Biochemist: The target is aspartate 1-decarboxylase, with this sequence: MLRKLLKSKLHRATLTGAELHYEGSLGVDEDLLKAAGLQPNEAVHVWNVNNGSRLQTYVVPAPAGSGAVCLYGSVARKGQAGDVVIIAAFGWMDEEEARVHRPQVVLLGEGNQVKAVR

The starting binder is: GKLERFFREARKSANFFLRNFANIVRAYRRRMRRKRAEGASRAELRREMRRYAPYGGIMFDTFMRRIRELARAAA

The two are predicted to dock like this:
């Protein structure tokens, strides 16, 4: 039996931009994607702490070290620069994988710098 | 009042933009230094520059949109 578990999350990322005129996605600093074990085009949930909105999208890489976290396309209406979001990824695992799985939580601070990985 | 609120919020938006733009510039400079030290070709260096420059534009456009919104609310 497969179980859907939290794979990883970027906790309290600050949106750095929102652009309607791009293909719908979430641009994320490549260093942050790596820290959270996220691949390009991986599906994520975005939970906006400031306005309570929830959306689903996919991640695309932004330049490494830039601190960029940008909403693109129609989802850009769900947030604005300065909003704090939680970016969560889920994965399907069999019973054995699920038993030993530990979700990777990346805590972000000022400028979207990695504060801690748990 | 409305005008004082405008300048307070506009200042917050400007500080946020400057901080994030500076982050992009620092990341760019660090990346270019590394690439040059690795012996990257001119074509490789131009490719790296083209990856960073659009994000500066996105940050600026986002900031200008916010300032226009604040100005309308204060009118």
């Amino acid at each position: 039996m497969l179980r859907k578990l939290l794979k990883s999350k970027l906790h309290r990322a600050t949106l750095t931009g929102a652009e309607l005129h791009y293909e719908g996605s979430l641009g994320v600093d490549e260093d942050l994607l790596k820290a959270a074990g996220l691949q390009p085009n991986e599906a994520v949930h975005v939970w906006n702490v400031n306005n309570g909105s929830r959306l689903q999208t996919y991640v695309v890489p932004a330049p490494a070290g830039s601190g960029a976290v940008c909403l693109y396309g129609s989802v850009a209406r769900k947030g604005q620069a300065g909003d704090v979001v939680i970016i969560a990824a889920f994965g399907w695992m069999d019973e054995e994988e699920a038993r030993v799985h530990r979700p990777q939580v990346v805590l972000l601070g000022e400028g979207n710098q990695v504060k801690a990985v748990r | 009042g409305k005008l004082e609120r405008f300048f307070r919020e506009a200042r917050k938006s400007a500080n946020f933009f400057l901080r994030n733009f500076a982050n992009i510039v620092r990341a760019y400079r660090r990346r270019m230094r590394r690439k040059r030290a690795e012996g990257a070709s001119r074509a490789e260096l131009r490719r790296e520059m083209r990856r960073y420059a659009p994000y500066g534009g996105i940050m600026f456009d986002t900031f200008m949109r916010r300032i226009r919104e604040l100005a309308r609310a204060a009118a």

Structural biologist: All structures and binding effects here are computed rather than measured.

Biochemist: What is the net effect on binding of changing the binder's Arg51 to Lys?

Structural biologist: None is predicted, so the starting design remains the incumbent. Arg51, on the second helix, forms a salt bridge with the target's Glu30, whereas lysine only grazes the target's Pro63. That bridge seems dispensable.

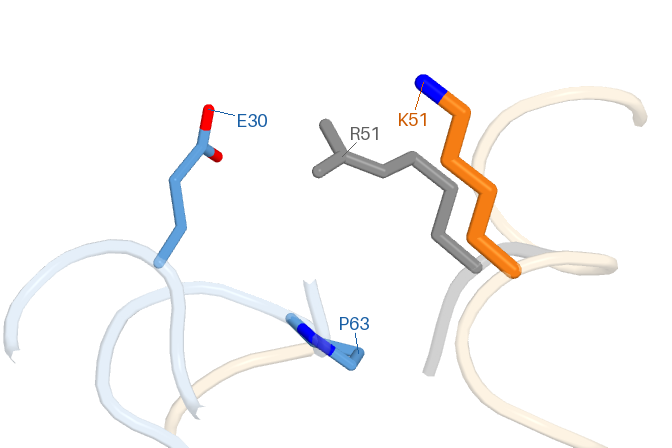
Arg51 to Lys, with the old side chain gray, the new one orange, and target residues Glu30 and Pro63 blue. Only one of the repeated predictions is pictured each time, with dashes for its possible hydrogen bonds; some don't hold up in repeat predictions, and the text doesn't count them.

Biochemist: Would Asp61 to Arg compromise the binder's hold?

Structural biologist: Unlikely; the predicted hold tightens greatly, and this variant becomes the incumbent. Asp61, on the second helix, puts a negative charge beside the target's Glu19. Arginine forms a salt bridge there instead, so the gain probably comes from turning repulsion into attraction.

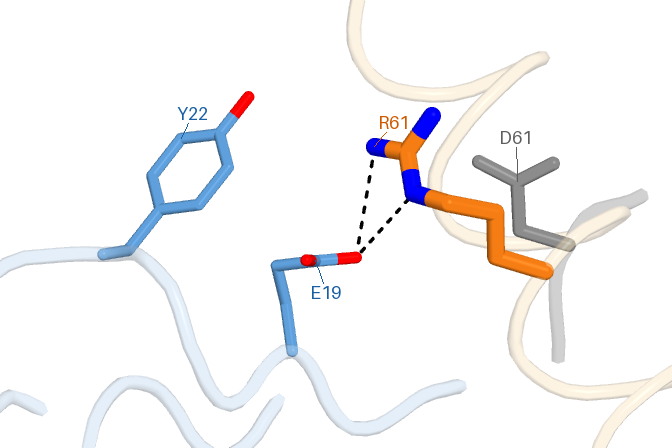
Asp61 to Arg, with target residues Glu19 and Tyr22.

Biochemist: Does Asn23 to Arg make the association less stable?

Structural biologist: No, the modelled association becomes more stable, and the replacement is kept. Asn23, on the binder's first helix, only brushes the target's Gly65 and Ser66. Arginine rests against the target's Gly111, suggesting that a longer reach helps.

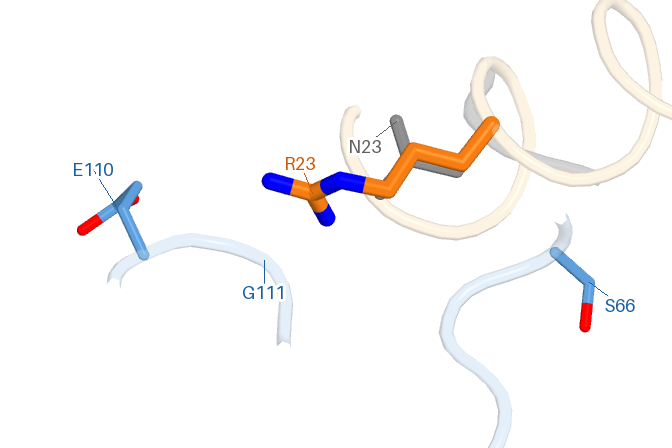
Asn23 to Arg, with target residues Ser66, Glu110 and Gly111.

Biochemist: What is the net effect of taking that Arg23 to Pro?

Structural biologist: A large predicted loss in binding, so arginine stays. Where arginine meets the target's Gly111, the proline variant cannot be placed reliably on the target at all. Proline lacks the backbone amide hydrogen that a helix uses for hydrogen bonding, and may distort the first helix.

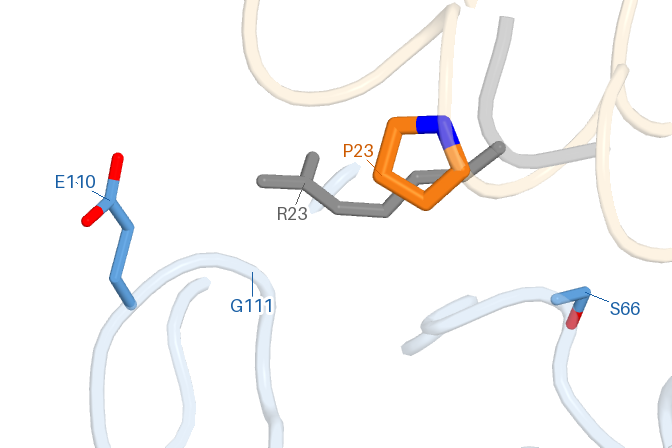
Arg23 to Pro, with target residues Ser66, Glu110 and Gly111.

Biochemist: Would Pro54 to Asp loosen the binder's hold?

Structural biologist: Unlikely; it is expected to tighten, giving a new incumbent. Proline skims the target's Tyr22, while aspartate makes no lasting contact. Removing proline may let the second helix settle differently, and other contacts do shift. The binder's Tyr55 moves its hydrogen bond from the target's Tyr72 to Thr16, and trades packing on the target's Ala62 for Ser66. The binder's Arg51 gains contact with the target's Pro63, while the binder's Asn20 leaves the target's Thr16.

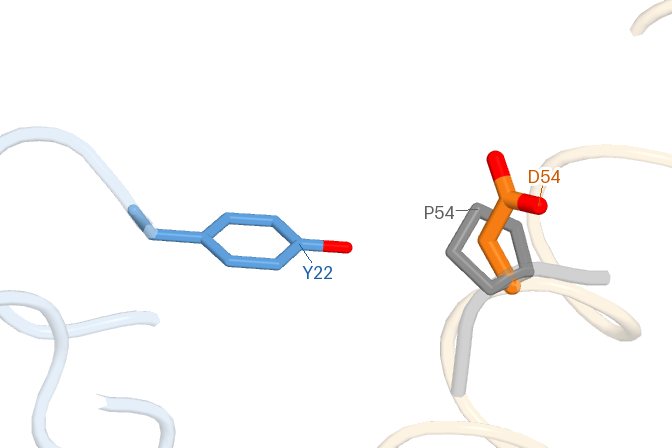
Pro54 to Asp, with target residue Tyr22.

Biochemist: Does Glu69 to Gln destabilize the association?

Structural biologist: No, computed stability is about the same, and the incumbent stands. This second-helix glutamate has no consistent partner, and glutamine scarcely reaches the target's Gln80, so the position looks peripheral.

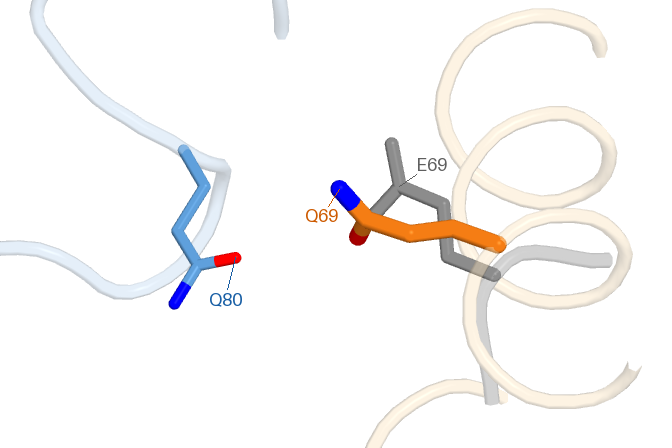
Glu69 to Gln, with target residue Gln80.

Biochemist: What does Ile24 to Thr do to binding overall?

Structural biologist: It brings a predicted gain and is carried forward. On the first helix, isoleucine only grazes the target's Ser66, whereas threonine sits against it, although the binder's Met59 loses contact with the target's Thr16. A smaller, polar side chain may suit that loop serine better.

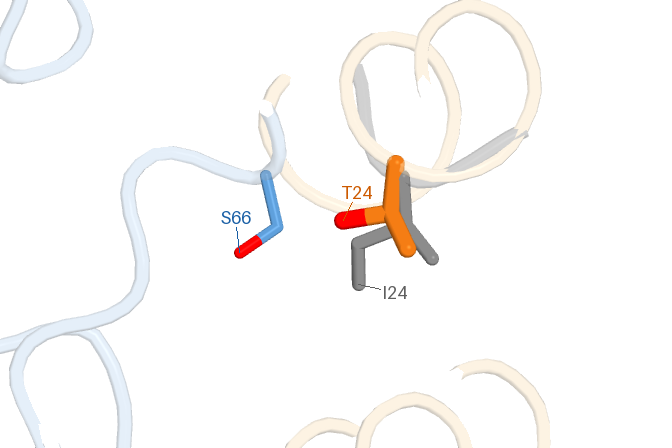
Ile24 to Thr, with target residue Ser66.

Biochemist: Would Ala27 to Leu compromise the hold?

Structural biologist: Yes, the predicted hold weakens, so alanine stays. This first-helix residue lies against the target's Gly65. Leucine also reaches the target's Ser66, but the binder's Arg23 and Thr24 lose that contact, and its Tyr52 loses a hydrogen bond to the target's Ala64 backbone. The extra bulk probably crowds the loop, and new contact between the binder's Arg65 and the target's Leu20 apparently cannot compensate.

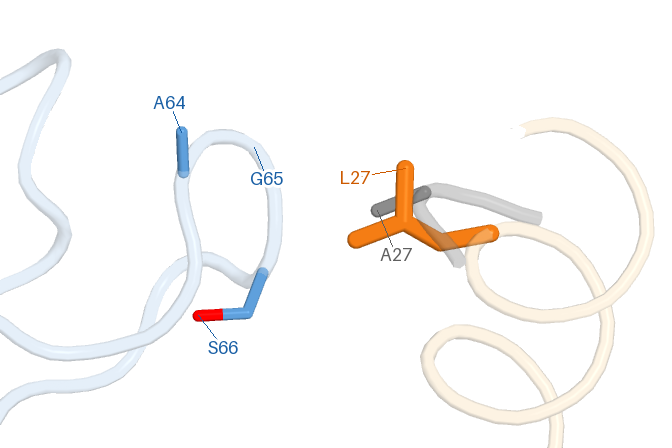
Ala27 to Leu, with target residues Ala64, Gly65 and Ser66.

Biochemist: Does Arg51 to Val make the complex less stable?

Structural biologist: No, predicted stability is about the same, and the incumbent is retained. Valine gives up the salt bridge to the target's Glu30 but still leans on the target's Pro63. As with lysine, losing that bridge has no evident cost.

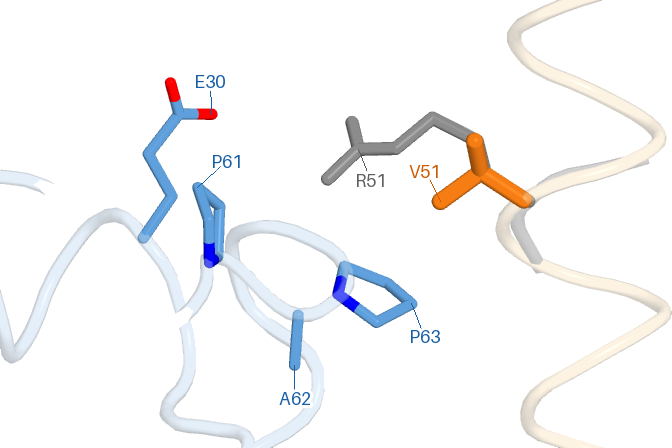
Arg51 to Val, with target residues Glu30, Pro61, Ala62 and Pro63.

Biochemist: What is the net effect of Tyr55 to Ser?

Structural biologist: A large loss in modelled binding, so tyrosine stays. From the second helix, it hydrogen-bonds to the target's Thr16 and lies across the target's Pro63, Ser66, Ala68 and Cys70. Serine hardly reaches that proline, and the binder sits differently. The ring probably provides an anchor that a short side chain cannot, even with a hydroxyl.

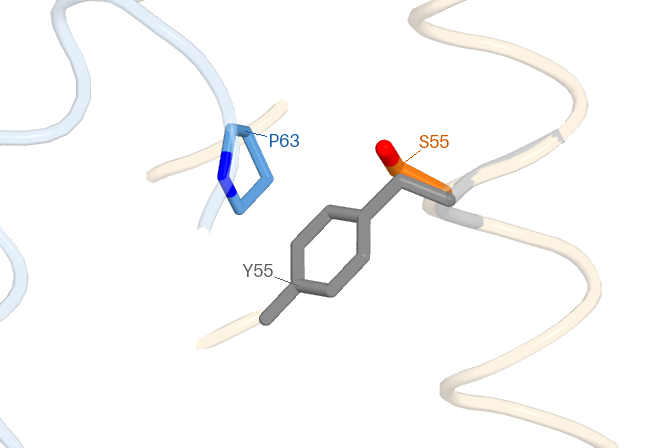
Tyr55 to Ser, with the old binder laid onto the new pose and target residue Pro63 drawn.

Biochemist: Would Arg61 to Gln weaken the binder's hold?

Structural biologist: Unlikely; the predicted hold is about the same, and arginine remains. Glutamine makes only glancing contact with the target's Glu19, but the binder's Arg65 takes over the salt bridge. The earlier gain at this position may therefore owe more to removing aspartate than to arginine itself.

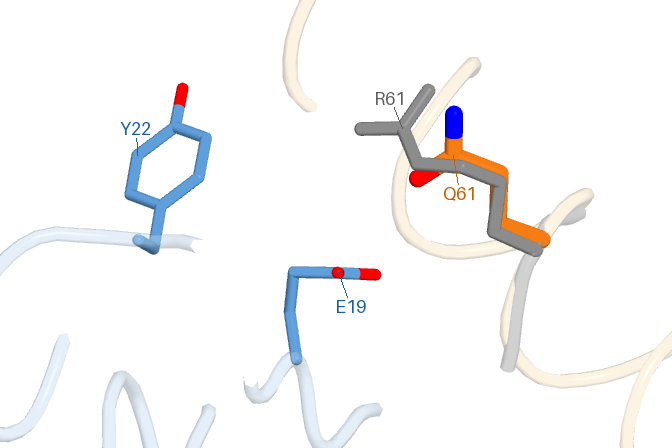
Arg61 to Gln, with target residues Glu19 and Tyr22.

Biochemist: Does Arg23 to Lys make the association less stable?

Structural biologist: No, modelled stability is similar, so the incumbent stands. In the incumbent, Arg23 now touches the target's Ser66 and Gly111 and forms a salt bridge with its Glu110. Lysine keeps only the serine contact. Either long, positive side chain seems to serve, without needing that bridge.

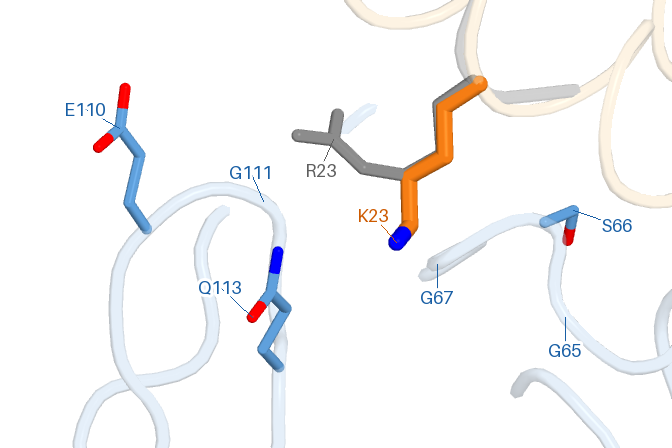
Arg23 to Lys, with target residues including Ser66, Glu110 and Gly111.

Biochemist: How does binding change overall with Ile58 to Tyr?

Structural biologist: A net loss is predicted, and isoleucine is retained. From the second helix, it nestles against the target's Tyr22 and Tyr72. The replacement finds no stable contact, and the binder adopts another pose, perhaps because the larger ring cannot fit against those aromatic side chains.

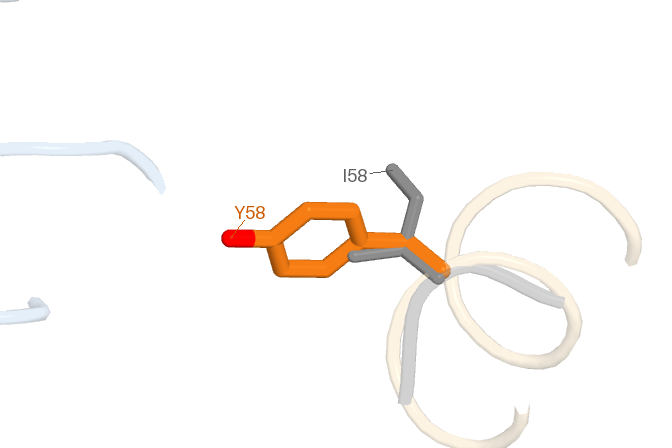
Ile58 to Tyr, with the old binder laid onto the new pose and no target residue near enough to draw.

Biochemist: Would Tyr52 to Arg compromise the hold?

Structural biologist: Yes, severely in the prediction, so tyrosine stays. This second-helix residue rests on the target's Pro63 and hydrogen-bonds to the target's Ala64 backbone. The arginine variant has no dependable bound arrangement, so its contacts cannot explain the loss, but a flexible, charged chain is plausibly a poor substitute for the ring.

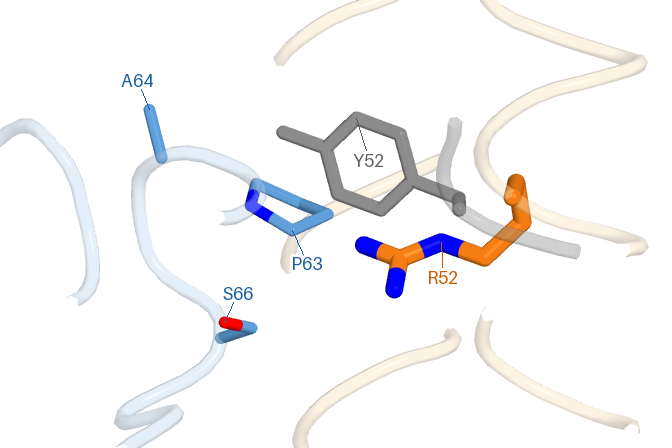
Tyr52 to Arg, with the variant laid onto the earlier design's pose beside target residues Pro63, Ala64 and Ser66.

Biochemist: Does Phe16 to Gln destabilize the complex?

Structural biologist: No, computed stability is about the same, and the incumbent is unchanged. Phe16, on the first helix, covers the target's Thr14, Thr16, Ala81 and Gly82, while glutamine merely brushes the last two. The contacts do not explain why losing this packing is tolerated.

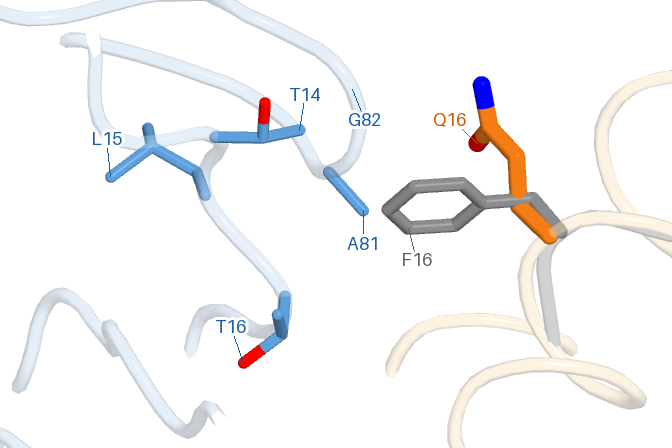
Phe16 to Gln, with target residues Thr14, Leu15, Thr16, Ala81 and Gly82.

Biochemist: What is the net effect of Tyr52 to Met?

Structural biologist: A large predicted loss in binding, so tyrosine is kept. Methionine still lies against the target's Pro63 but loses the hydrogen bond to the target's Ala64 backbone. Together with the arginine variant, this suggests that the position needs tyrosine's ring, its hydroxyl, or both.

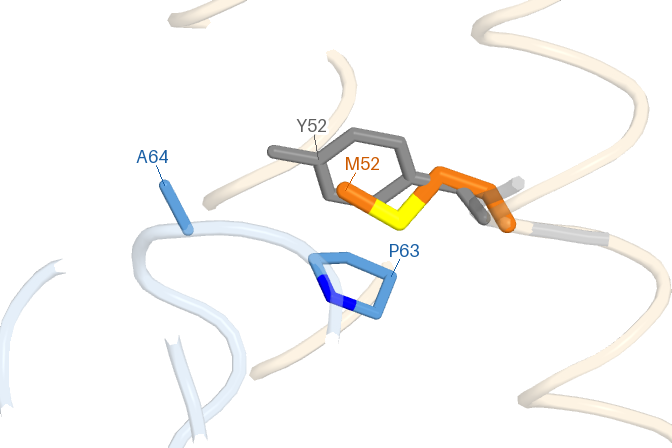
Tyr52 to Met, with target residues Pro63 and Ala64.

Biochemist: Which design ranks best overall?

Structural biologist: The one combining Asn23 to Arg, Ile24 to Thr, Pro54 to Asp and Asp61 to Arg. Its predicted binding is far better than that of the starting design, and its interface is modelled with confidence. Its sequence is: GKLERFFREARKSANFFLRNFARTVRAYRRRMRRKRAEGASRAELRREMRRYADYGGIMFRTFMRRIRELARAAA

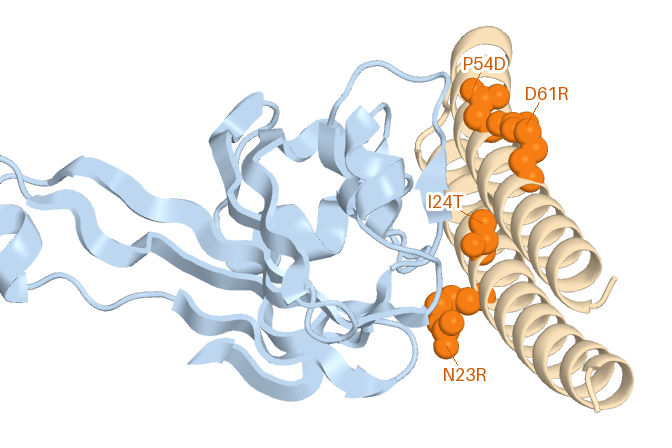
The whole final complex, with the target pale blue, the binder pale orange, and side chains that differ from the start as orange spheres.

Biochemist: What does this target want from a binder?

Structural biologist: The predictions favor tyrosines at binder positions 52 and 55, each combining packing around the target's Pro63 with a hydrogen bond. Beside them, position 58 favors the compact, hydrophobic isoleucine over tyrosine against the target's Tyr22 and Tyr72. These residues appear to carry the interface.

On the binder's first helix, the predictions favor a long, positive side chain at 23, a small polar threonine at 24, and little bulk at 27, facing the target's loop at Gly65 and Ser66. Near the target's Glu19, binder position 61 can be positive or neutral and polar, at least with the binder's Arg65 nearby. Binder positions 16, 51 and 69 tolerate the replacements tried, so a visible contact is not necessarily an important one.

The predictions argue against a negative charge at binder position 61, proline at helical positions 23 and 54, larger side chains at 27 and 58, and giving up either anchoring tyrosine.